# Side-chain swaps in an antibody against diphthamide biosynthesis protein 3

An aspartate in a helical stretch of diphthamide biosynthesis protein 3, from Boreoeutheria, stood out at the binding site, ringed by heavy-chain side chains of the starting antibody Fv. All structures and binding outcomes here were computed; none was measured experimentally.

Target sequence: MVVFHDEVEIEDFQYDEDSETYFHPCLCGDNFSITKEDLENGEDVATCPSCSLIIKVIYDKDQFMCGETVPPPSINKELVQR

Starting Fv: VH: QVQLQESGPGLVKPSETLSLTCTVSGGSILSAGYYWGWIRQPPGKGLEWIGSISFSGSTYYNPSLKSRVTISVDTSKNQFSLKMNSMTAADTAVYYCARILMLEAGFFGDGPKRRIQYWGQGTLVTVSS VL: QSALTQPPSVSGAPGQRVAISCTGSSANIGDDNEVHWYQQLPRTAPKLLIYGNDKRKSGVPDRFSGSQSGTSASLVITGLQPEDEADYFCQSFDDSLEALVFGTGTKVTVL

Predicted complex (target, then binder):
């Protein structure tokens, strides 16, 4: 039986481009982590290595399954003034 | 799913104290990345942040309301609460509890994040004369 | 009193483009103080629409876009739909107040 400490949406993680890893703070002072590759493989569990707590990562798995990251929303630079 | 639900009286007499409670389900109130806050909206008007409390019990209040607001947490019940003294007709509003993402600039170079993730359904509080 | 100013209302016909400005100051828009946008449908709680100036929340149509420049931000809706009729609020953090601040709110009317 798996008990998650929390459910956290992927948008609420901090992303590190060098390691391609998403982080979210843990109470113990370390971070929960999940890699971009893990998300692309359909994983939805982030773990804290120091305290072994786990959180469920909420994201759209279909957007990762085609081998692309879920990008930041595209920004259209069209005229915004009326 | 993490959900927030306000509870408390819908009517408060002038000069009395408002007391509201928010029950958090589907997740723990003990969270390093989230603060627990209160936001209000007078009918037909905009949103005003009242205050927040961190998992460690540190409180942060809107300067305009600070003198009459107290926010507290009860970790054993997975709840947090709002008390607002000296209520007047101007305090009539829908009161929302909220889960607020509060991340500092981190080791990883990503900037701080300060936004509302989840809102409760809201509860109307009317201050009757 | 709000640290962020929005127009009270904007309107457009279905299919048209509308833009909502959010004007602040160097204390609350720019650098680390990103702008977020919430949609509030009638008689409902607000929900996150755009975060981090320009990123769409999962499930938000690509006709919604955000931008930030200087001490101002903008929400643009293209291809306006009847279901987009709602109130829209910007939100940021104000360094001098050490507070979350909301814009004054904009009602979008679909004609």
């Amino acid at each position: 039986m798996v008990v998650f400490h929390d459910e956290v949406e992927i948008e609420d993680f901090q992303y590190d481009e060098d390691s391609e890893t998403y982080f979210h703070p843990c109470l113990c002072g370390d971070n929960f982590s999940i890699t971009k590759e893990d998300l692309e493989n359909g994983e939805d569990v982030a773990t804290c290595p120091s305290c072994s707590l786990i959180i469920k990562v909420i994201y759209d798995k279909d957007q990762f399954m085609c081998g692309e990251t879920v990008p930041p929303p595209s920004i259209n630079k069209e005229l915004v003034q009326r | 799913q993490v959900q927030l639900q306000e509870s408390g009286p819908g009517l408060v007499k002038p000069s009395e104290t408002l007391s509201l409670t928010c029950t958090v389900s589907g997740g723990s109130i003990l969270s390093a990345g989230y603060y627990w806050g209160w936001i209000r909206q007078p009918p037909g008007k905009g949103l005003e942040w009242i205050g927040s409390i961190s998992f460690s019990g540190s409180t942060y209040y809107n300067p305009s309301l600070k003198s009459r607001v107290t926010i507290s947490v009860d970790t054993s019940k997975n709840q947090f609460s709002l008390k607002m003294n000296s209520m007047t007709a101007a305090d009539t509003a829908v009161y929302y509890c909220a889960r607020i993402l509060m991340l500092e600039a981190g080791f990883f170079g990503d900037g701080p994040k300060r936004r509302i993730q989840y809102w409760g359904q809201g509860t109307l509080v009317t201050v009757s004369s | 009193q709000s640290a962020l100013t929005q127009p009270p209302s904007v309107s457009g016909a279905p299919g048209q483009r509308v833009a909502i400005s959010c004007t602040g100051s160097s204390a609350n828009i720019g650098d680390d103080n990103e702008v977020h946008w919430y949609q509030q449908l009638p008689r409902t709680a607000p929900k996150l629409l755009i975060y981090g100036n320009d990123k769409r929340k999962s499930g938000v149509p690509d006709r919604f876009s955000g931008s930030q420049s200087g001490t101002s931000a903008s929400l643009v809706i293209t291809g306006l739909q009847p279901e987009d009729e709602a109130d829209y609020f910007c939100q940021s953090f104000d360094d001098s107040l050490e507070a979350l601040v909301f814009g004054t709110g904009t009602k979008v009317t679909v004609l």

Numbering runs sequentially along each chain, without an antibody scheme. The aspartate is target D12. Each design was made from, and compared with, the running best, initially the starting Fv.

## 1. Heavy-chain position 33

The first swap was G to A at heavy-chain position 33, in CDR-H1, where glycine grazed target H24 and P25. It was predicted to be tolerated, leaving the running best unchanged. The added methyl group rested against both residues, without evident benefit.

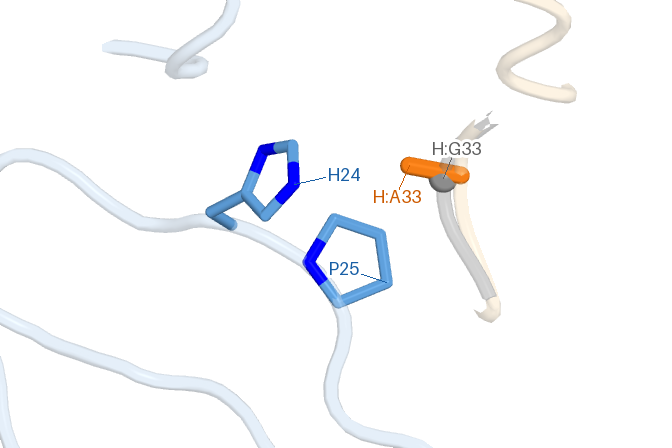
Heavy-chain G to A at position 33 beside target H24 and P25, with the old side chain gray, the new orange and the target blue. Each close-up shows one of several predicted models, with close polar atoms joined by dashes; the text counts only contacts that most of the models share.

## 2. Heavy-chain positions 31, 32 and 110

This design combined heavy-chain S to F at position 31, A to W at 32 and D to F at 110. S31 had brushed target D6 and L27, A32 lay against target P25, C26 and L27, and D110 met target Q14 and the Y15 backbone. Predicted affinity was far lower. No reliable binding arrangement emerged; the aromatic rings may have crowded the interface, but none could be blamed individually.

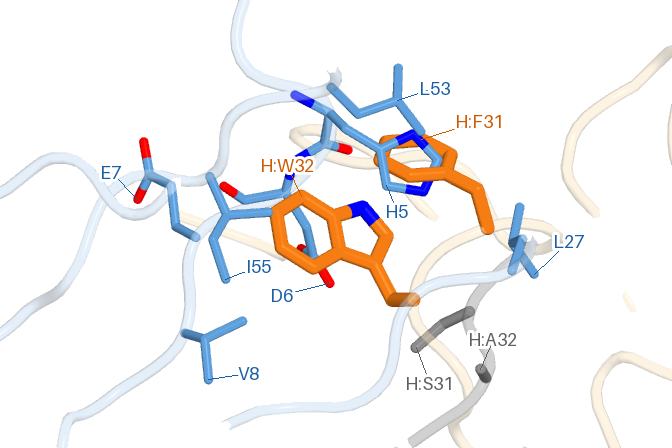
Heavy-chain F31 and W32, laid onto the earlier pose, near target H5, D6 and L27.

## 3. Heavy-chain positions 103 and 106, light-chain position 56

Heavy-chain L to G at position 103 and G to F at 106 accompanied light-chain R to Q at 56. L103 had covered target Q14 and P25, G106 skimmed target Q14, and R56 grazed target P73 and S74. Together they were predicted to be damaging. F106 reached target F13, Q14 and P25, but G103 and Q56 held no lasting contact. The antibody shifted and lost CDR-H3 hydrogen bonds to target Q14 and Y15, perhaps outweighing the new packing.

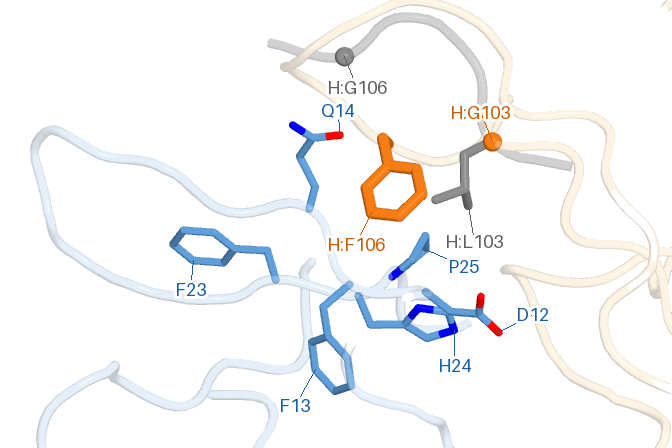
Heavy-chain G103 and F106 near target F13, Q14 and P25, with the old binder laid onto the new pose.

## 4. Heavy-chain positions 33 and 117, light-chain position 31

Heavy-chain G to A at position 33 returned, with heavy-chain Q to A at 117 and light-chain D to A at 31. Q117 had hydrogen-bonded to target D12; D31 had no regular partner. Predicted affinity was higher, and this became the running best.

A33 again packed against target H24 and P25, while A117 only grazed target D12. As the antibody repositioned, heavy-chain V2 met target E7 and light-chain S58 bonded to the target D60 backbone, although CDR-H3 lost bonds to target Q14 and Y15. Since A33 alone had been neutral, the gain probably involved the other swaps.

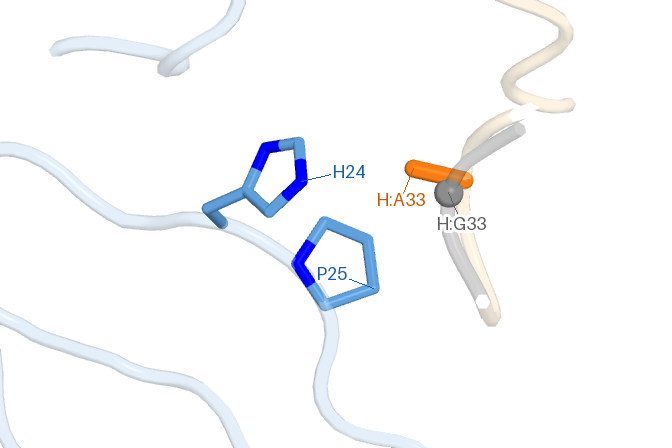
Heavy-chain G to A at position 33 beside target H24 and P25.

## 5. Heavy-chain position 116

Next came I to V at heavy-chain position 116, a CDR-H3 residue without persistent target contact. The swap was predicted to be advantageous and was carried forward. Valine stayed clear too, so contacts did not explain the gain.

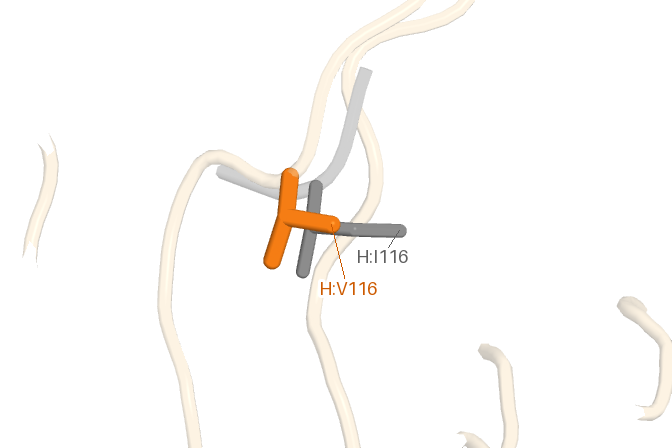
Heavy-chain I to V at position 116, with no target residue near enough to draw.

## 6. Heavy-chain position 110

Heavy-chain D110, now only brushing target Q14, was changed to T. Predicted affinity held level, and the running best stood. Threonine hydrogen-bonded to target Q14, perhaps merely replacing a bond to water.

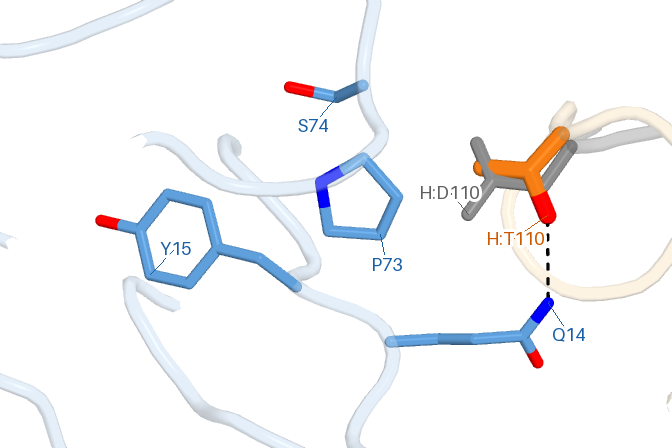
Heavy-chain D to T at position 110 near target Q14 and Y15.

## 7. Heavy-chain position 33

A to I at heavy-chain position 33 enlarged the side chain lying against target H24 and P25. This was predicted to be severely damaging. Isoleucine kept those partners, but heavy-chain L103 lost target P25, suggesting too little room for a branched side chain.

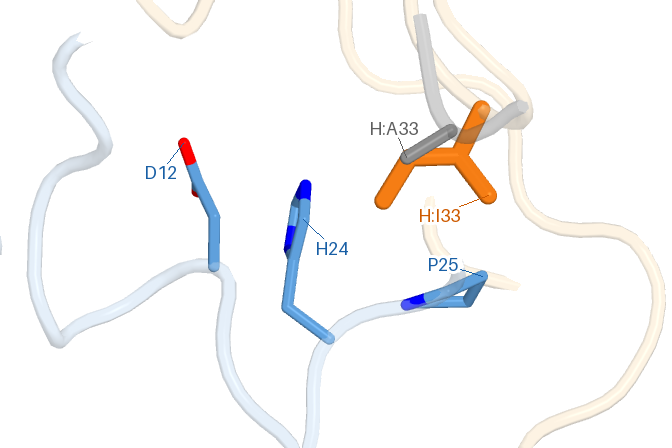
Heavy-chain A to I at position 33 near target D12, H24 and P25.

## 8. Heavy-chain positions 99, 101 and 118

The heavy-chain swaps were R to K at position 99, L to R at 101 and Y to L at 118. R99 had formed a salt bridge with target D6 and bonded to the target E7 backbone, L101 leaned on target D12, and Y118 by now had no stable contact. Predicted affinity was lower. K99 preserved arginine's interactions, R101 added a bond to the target D12 backbone, and L118 remained unengaged. The antibody shifted, but the contacts identified no clear cause.

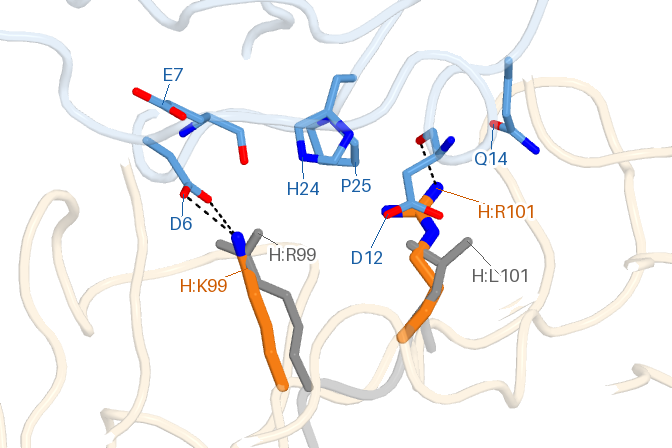
Heavy-chain K99 and R101 near target D6, E7 and D12.

## 9. Heavy-chain positions 55 and 110

Heavy-chain F to Y at position 55 was paired with D to G at 110. F55, in CDR-H2, had rested on target L27, while D110 skimmed target Q14. Predicted affinity was higher, making this the running best. Both replacements kept those contacts, and heavy-chain F107 gained target Q14 and H24 as L103 released Q14. Glycine's flexibility may have let CDR-H3 settle differently, though neither swap was tested alone.

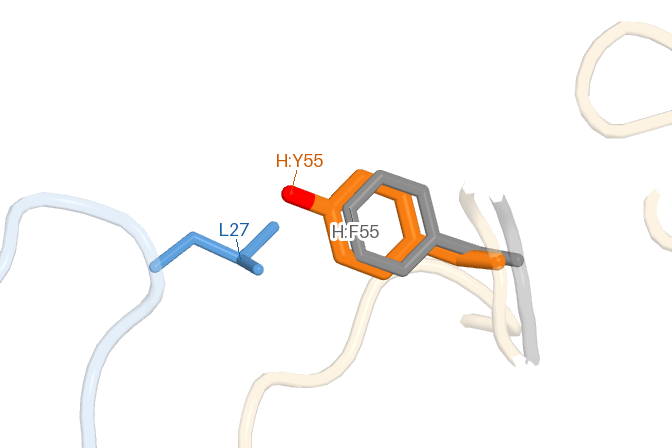
Heavy-chain F to Y at position 55 beside target L27.

## 10. Heavy-chain positions 34 and 101, light-chain position 56

This design joined heavy-chain Y to F at position 34 and L to F at 101 with light-chain R to T at 56. Y34 had touched target V8, D12 and H24, hydrogen-bonding to D12; L101 also touched D12, and R56 was unengaged. The set was predicted to be tolerated but was not retained. Both phenylalanines preserved the packing, and T56 stayed free. The tyrosine hydroxyl therefore seemed dispensable in this combination.

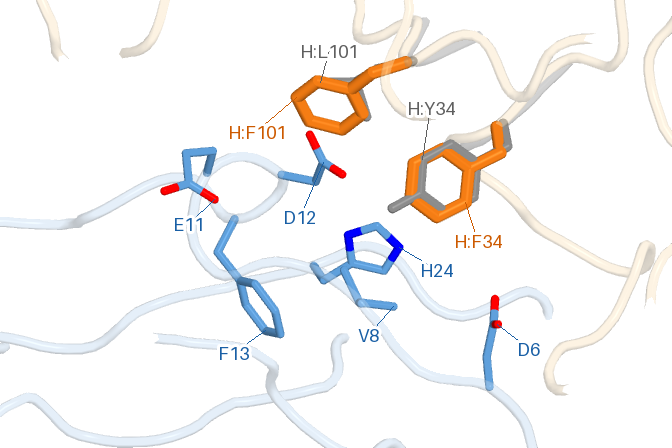
Heavy-chain F34 and F101 near target V8, D12 and H24.

## 11. Heavy-chain position 33

A to D at heavy-chain position 33 placed a carboxylate where alanine met target H24 and P25. Predicted affinity was much lower. Aspartate hydrogen-bonded to target H24, but heavy-chain A32 lost target C26, and F107 lost target Q14 and F23. Like isoleucine, it was probably too large, and burying a charge near target D12 may have added to the cost.

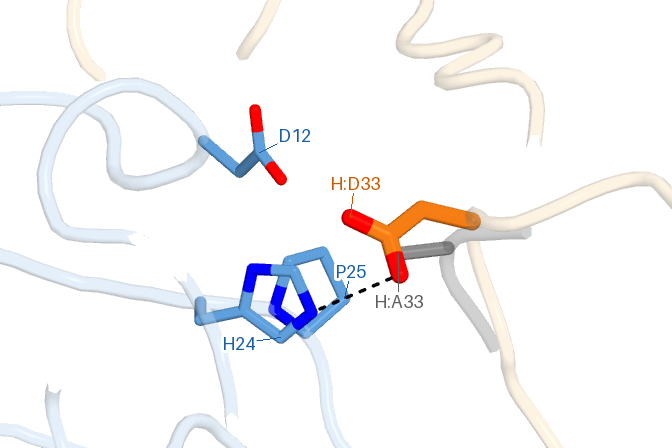
Heavy-chain A to D at position 33 near target D12, H24 and P25.

## 12. Light-chain position 56

R to E at light-chain position 56 reversed the charge of a CDR-L2 residue with no lasting target partner. Predicted affinity was essentially unchanged, as was the running best. Glutamate found no partner either.

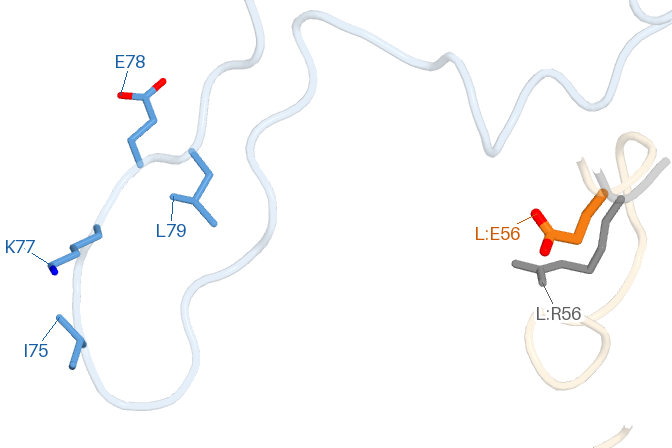
Light-chain R to E at position 56 near target K77 and E78.

## 13. Light-chain position 56

The same unengaged light-chain arginine underwent an R to Q swap. It was predicted to be tolerated, without being adopted. Glutamine also stayed free, suggesting that the heavy-chain swaps had caused the loss in design 3.

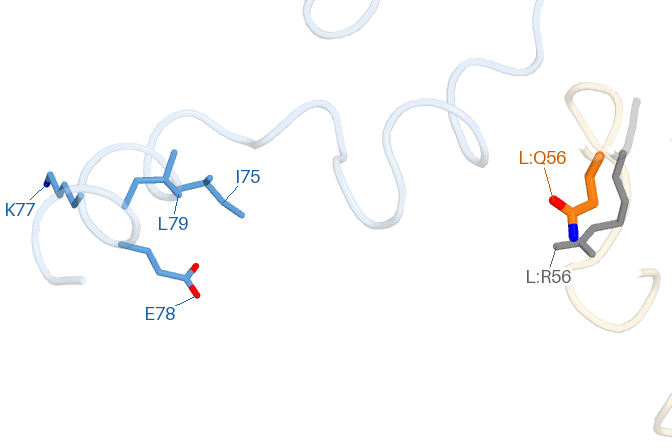
Light-chain R to Q at position 56 near target K77 and E78.

## 14. Heavy-chain position 115

R to I at heavy-chain position 115 replaced a salt bridge partner of target D12 that also bonded to the target E11 backbone. Predicted affinity was sharply lower. Isoleucine made neither interaction, and the antibody moved, separating heavy-chain Q1 and V2 from target E7. Heavy-chain R99 picked up target D12, apparently without replacing the anchoring that R115 had provided.

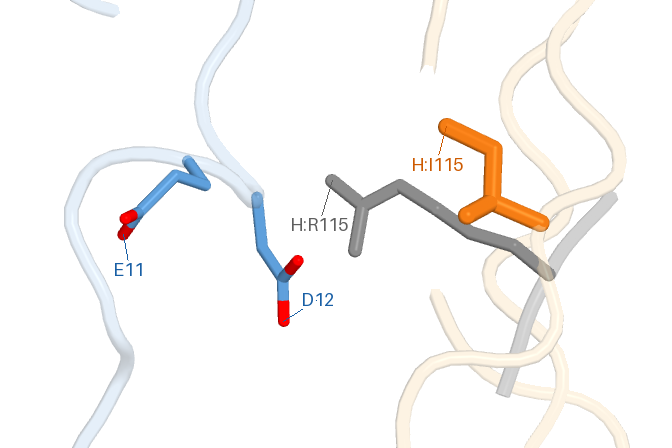
Heavy-chain R to I at position 115 near target E11 and D12.

## 15. Heavy-chain positions 28 and 34

Heavy-chain S to Q at position 28 came with Y to K at 34. S28 had packed against target H5 and hydrogen-bonded to it backbone to backbone; Y34 spanned target V8, D12 and H24. The pair was predicted to be highly damaging, and no dependable complex was modelled. Since phenylalanine had been accommodated at 34, losing the ring was a plausible cause, though Q28 could have contributed.

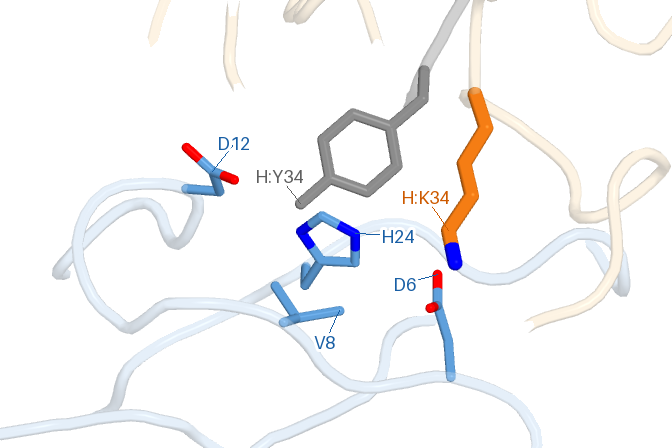
Heavy-chain K34, laid onto the earlier pose, near target V8, D12 and H24.

## 16. Heavy-chain positions 30 and 107

The heavy chain received L to V at position 30 and F to M at 107. L30 had made a backbone hydrogen bond to target H5, while F107 covered target Q14, F23, H24, P25 and N31. Predicted affinity was lower. V30 kept the bond and reached target L27, but M107 retained only target Q14. Losing the broad aromatic face was the likelier cause.

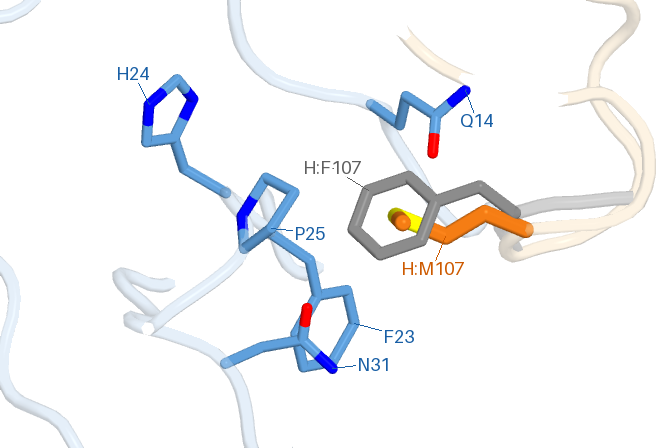
Heavy-chain F to M at position 107 near target Q14, F23, H24, P25 and N31.

## 17. Heavy-chain position 31, light-chain position 58

Heavy-chain S to E at position 31 was combined with light-chain S to I at 58. S31 had grazed target L27; S58 bonded to target E11 through its own backbone and to the target D60 backbone. Predicted affinity was far lower. E31 approached the like-charged target D6, while I58 kept the E11 bond but traded the D60 bond for packing against target D60 and Q63. The antibody shifted, and heavy-chain F107 lost target Q14 and F23. Repulsion, the lost bond or both may have been responsible.

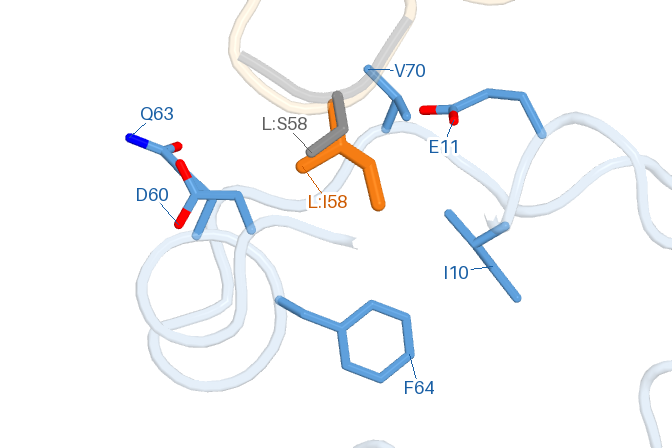
Light-chain S to I at position 58 near target E11, D60 and Q63, with the old binder laid onto the new pose.

## The best design and what the target favored

Design 9 was the best overall, with a confidently modelled interface and far higher predicted affinity than the start. It carried heavy-chain A33, Y55, G110, V116 and A117, and light-chain A31.

Its sequence: VH: QVQLQESGPGLVKPSETLSLTCTVSGGSILSAAYYWGWIRQPPGKGLEWIGSISYSGSTYYNPSLKSRVTISVDTSKNQFSLKMNSMTAADTAVYYCARILMLEAGFFGGGPKRRVAYWGQGTLVTVSS VL: QSALTQPPSVSGAPGQRVAISCTGSSANIGADNEVHWYQQLPRTAPKLLIYGNDKRKSGVPDRFSGSQSGTSASLVITGLQPEDEADYFCQSFDDSLEALVFGTGTKVTVL

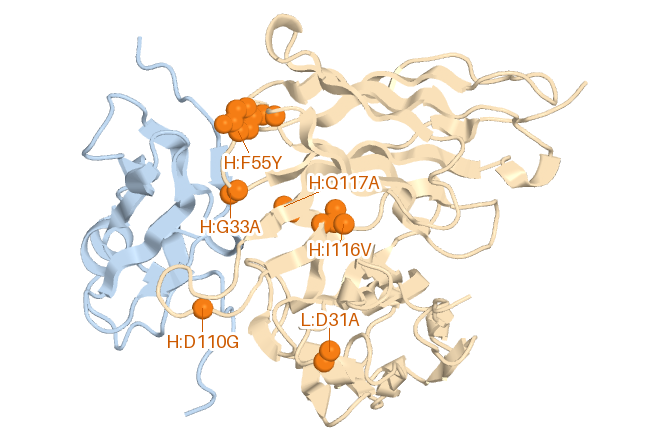
The whole final complex, target pale blue and binder pale orange, with side chains that differ from the start as orange spheres.

The predictions favored positive charges placed against the target's acidic stretch. Heavy-chain R115 at target D12 had the clearest support, while heavy-chain R99 at target D6 and light-chain K57 at target E9 completed the pattern. Aromatic rings suited heavy-chain position 34, over target V8, D12 and H24, position 55, on target L27, and position 107, across target Q14, F23 and P25. Heavy-chain position 33 needed to stay small, with alanine or glycine against target H24 and P25, whereas light-chain position 56 accepted varied side chains.

The predictions argued against bulk or negative charge at heavy-chain position 33 and against losing R115. Less certainly, because the swaps came in groups, they disfavored large rings at heavy-chain positions 31 and 32, an acid near target D6, and the loss of heavy-chain L103 or light-chain S58.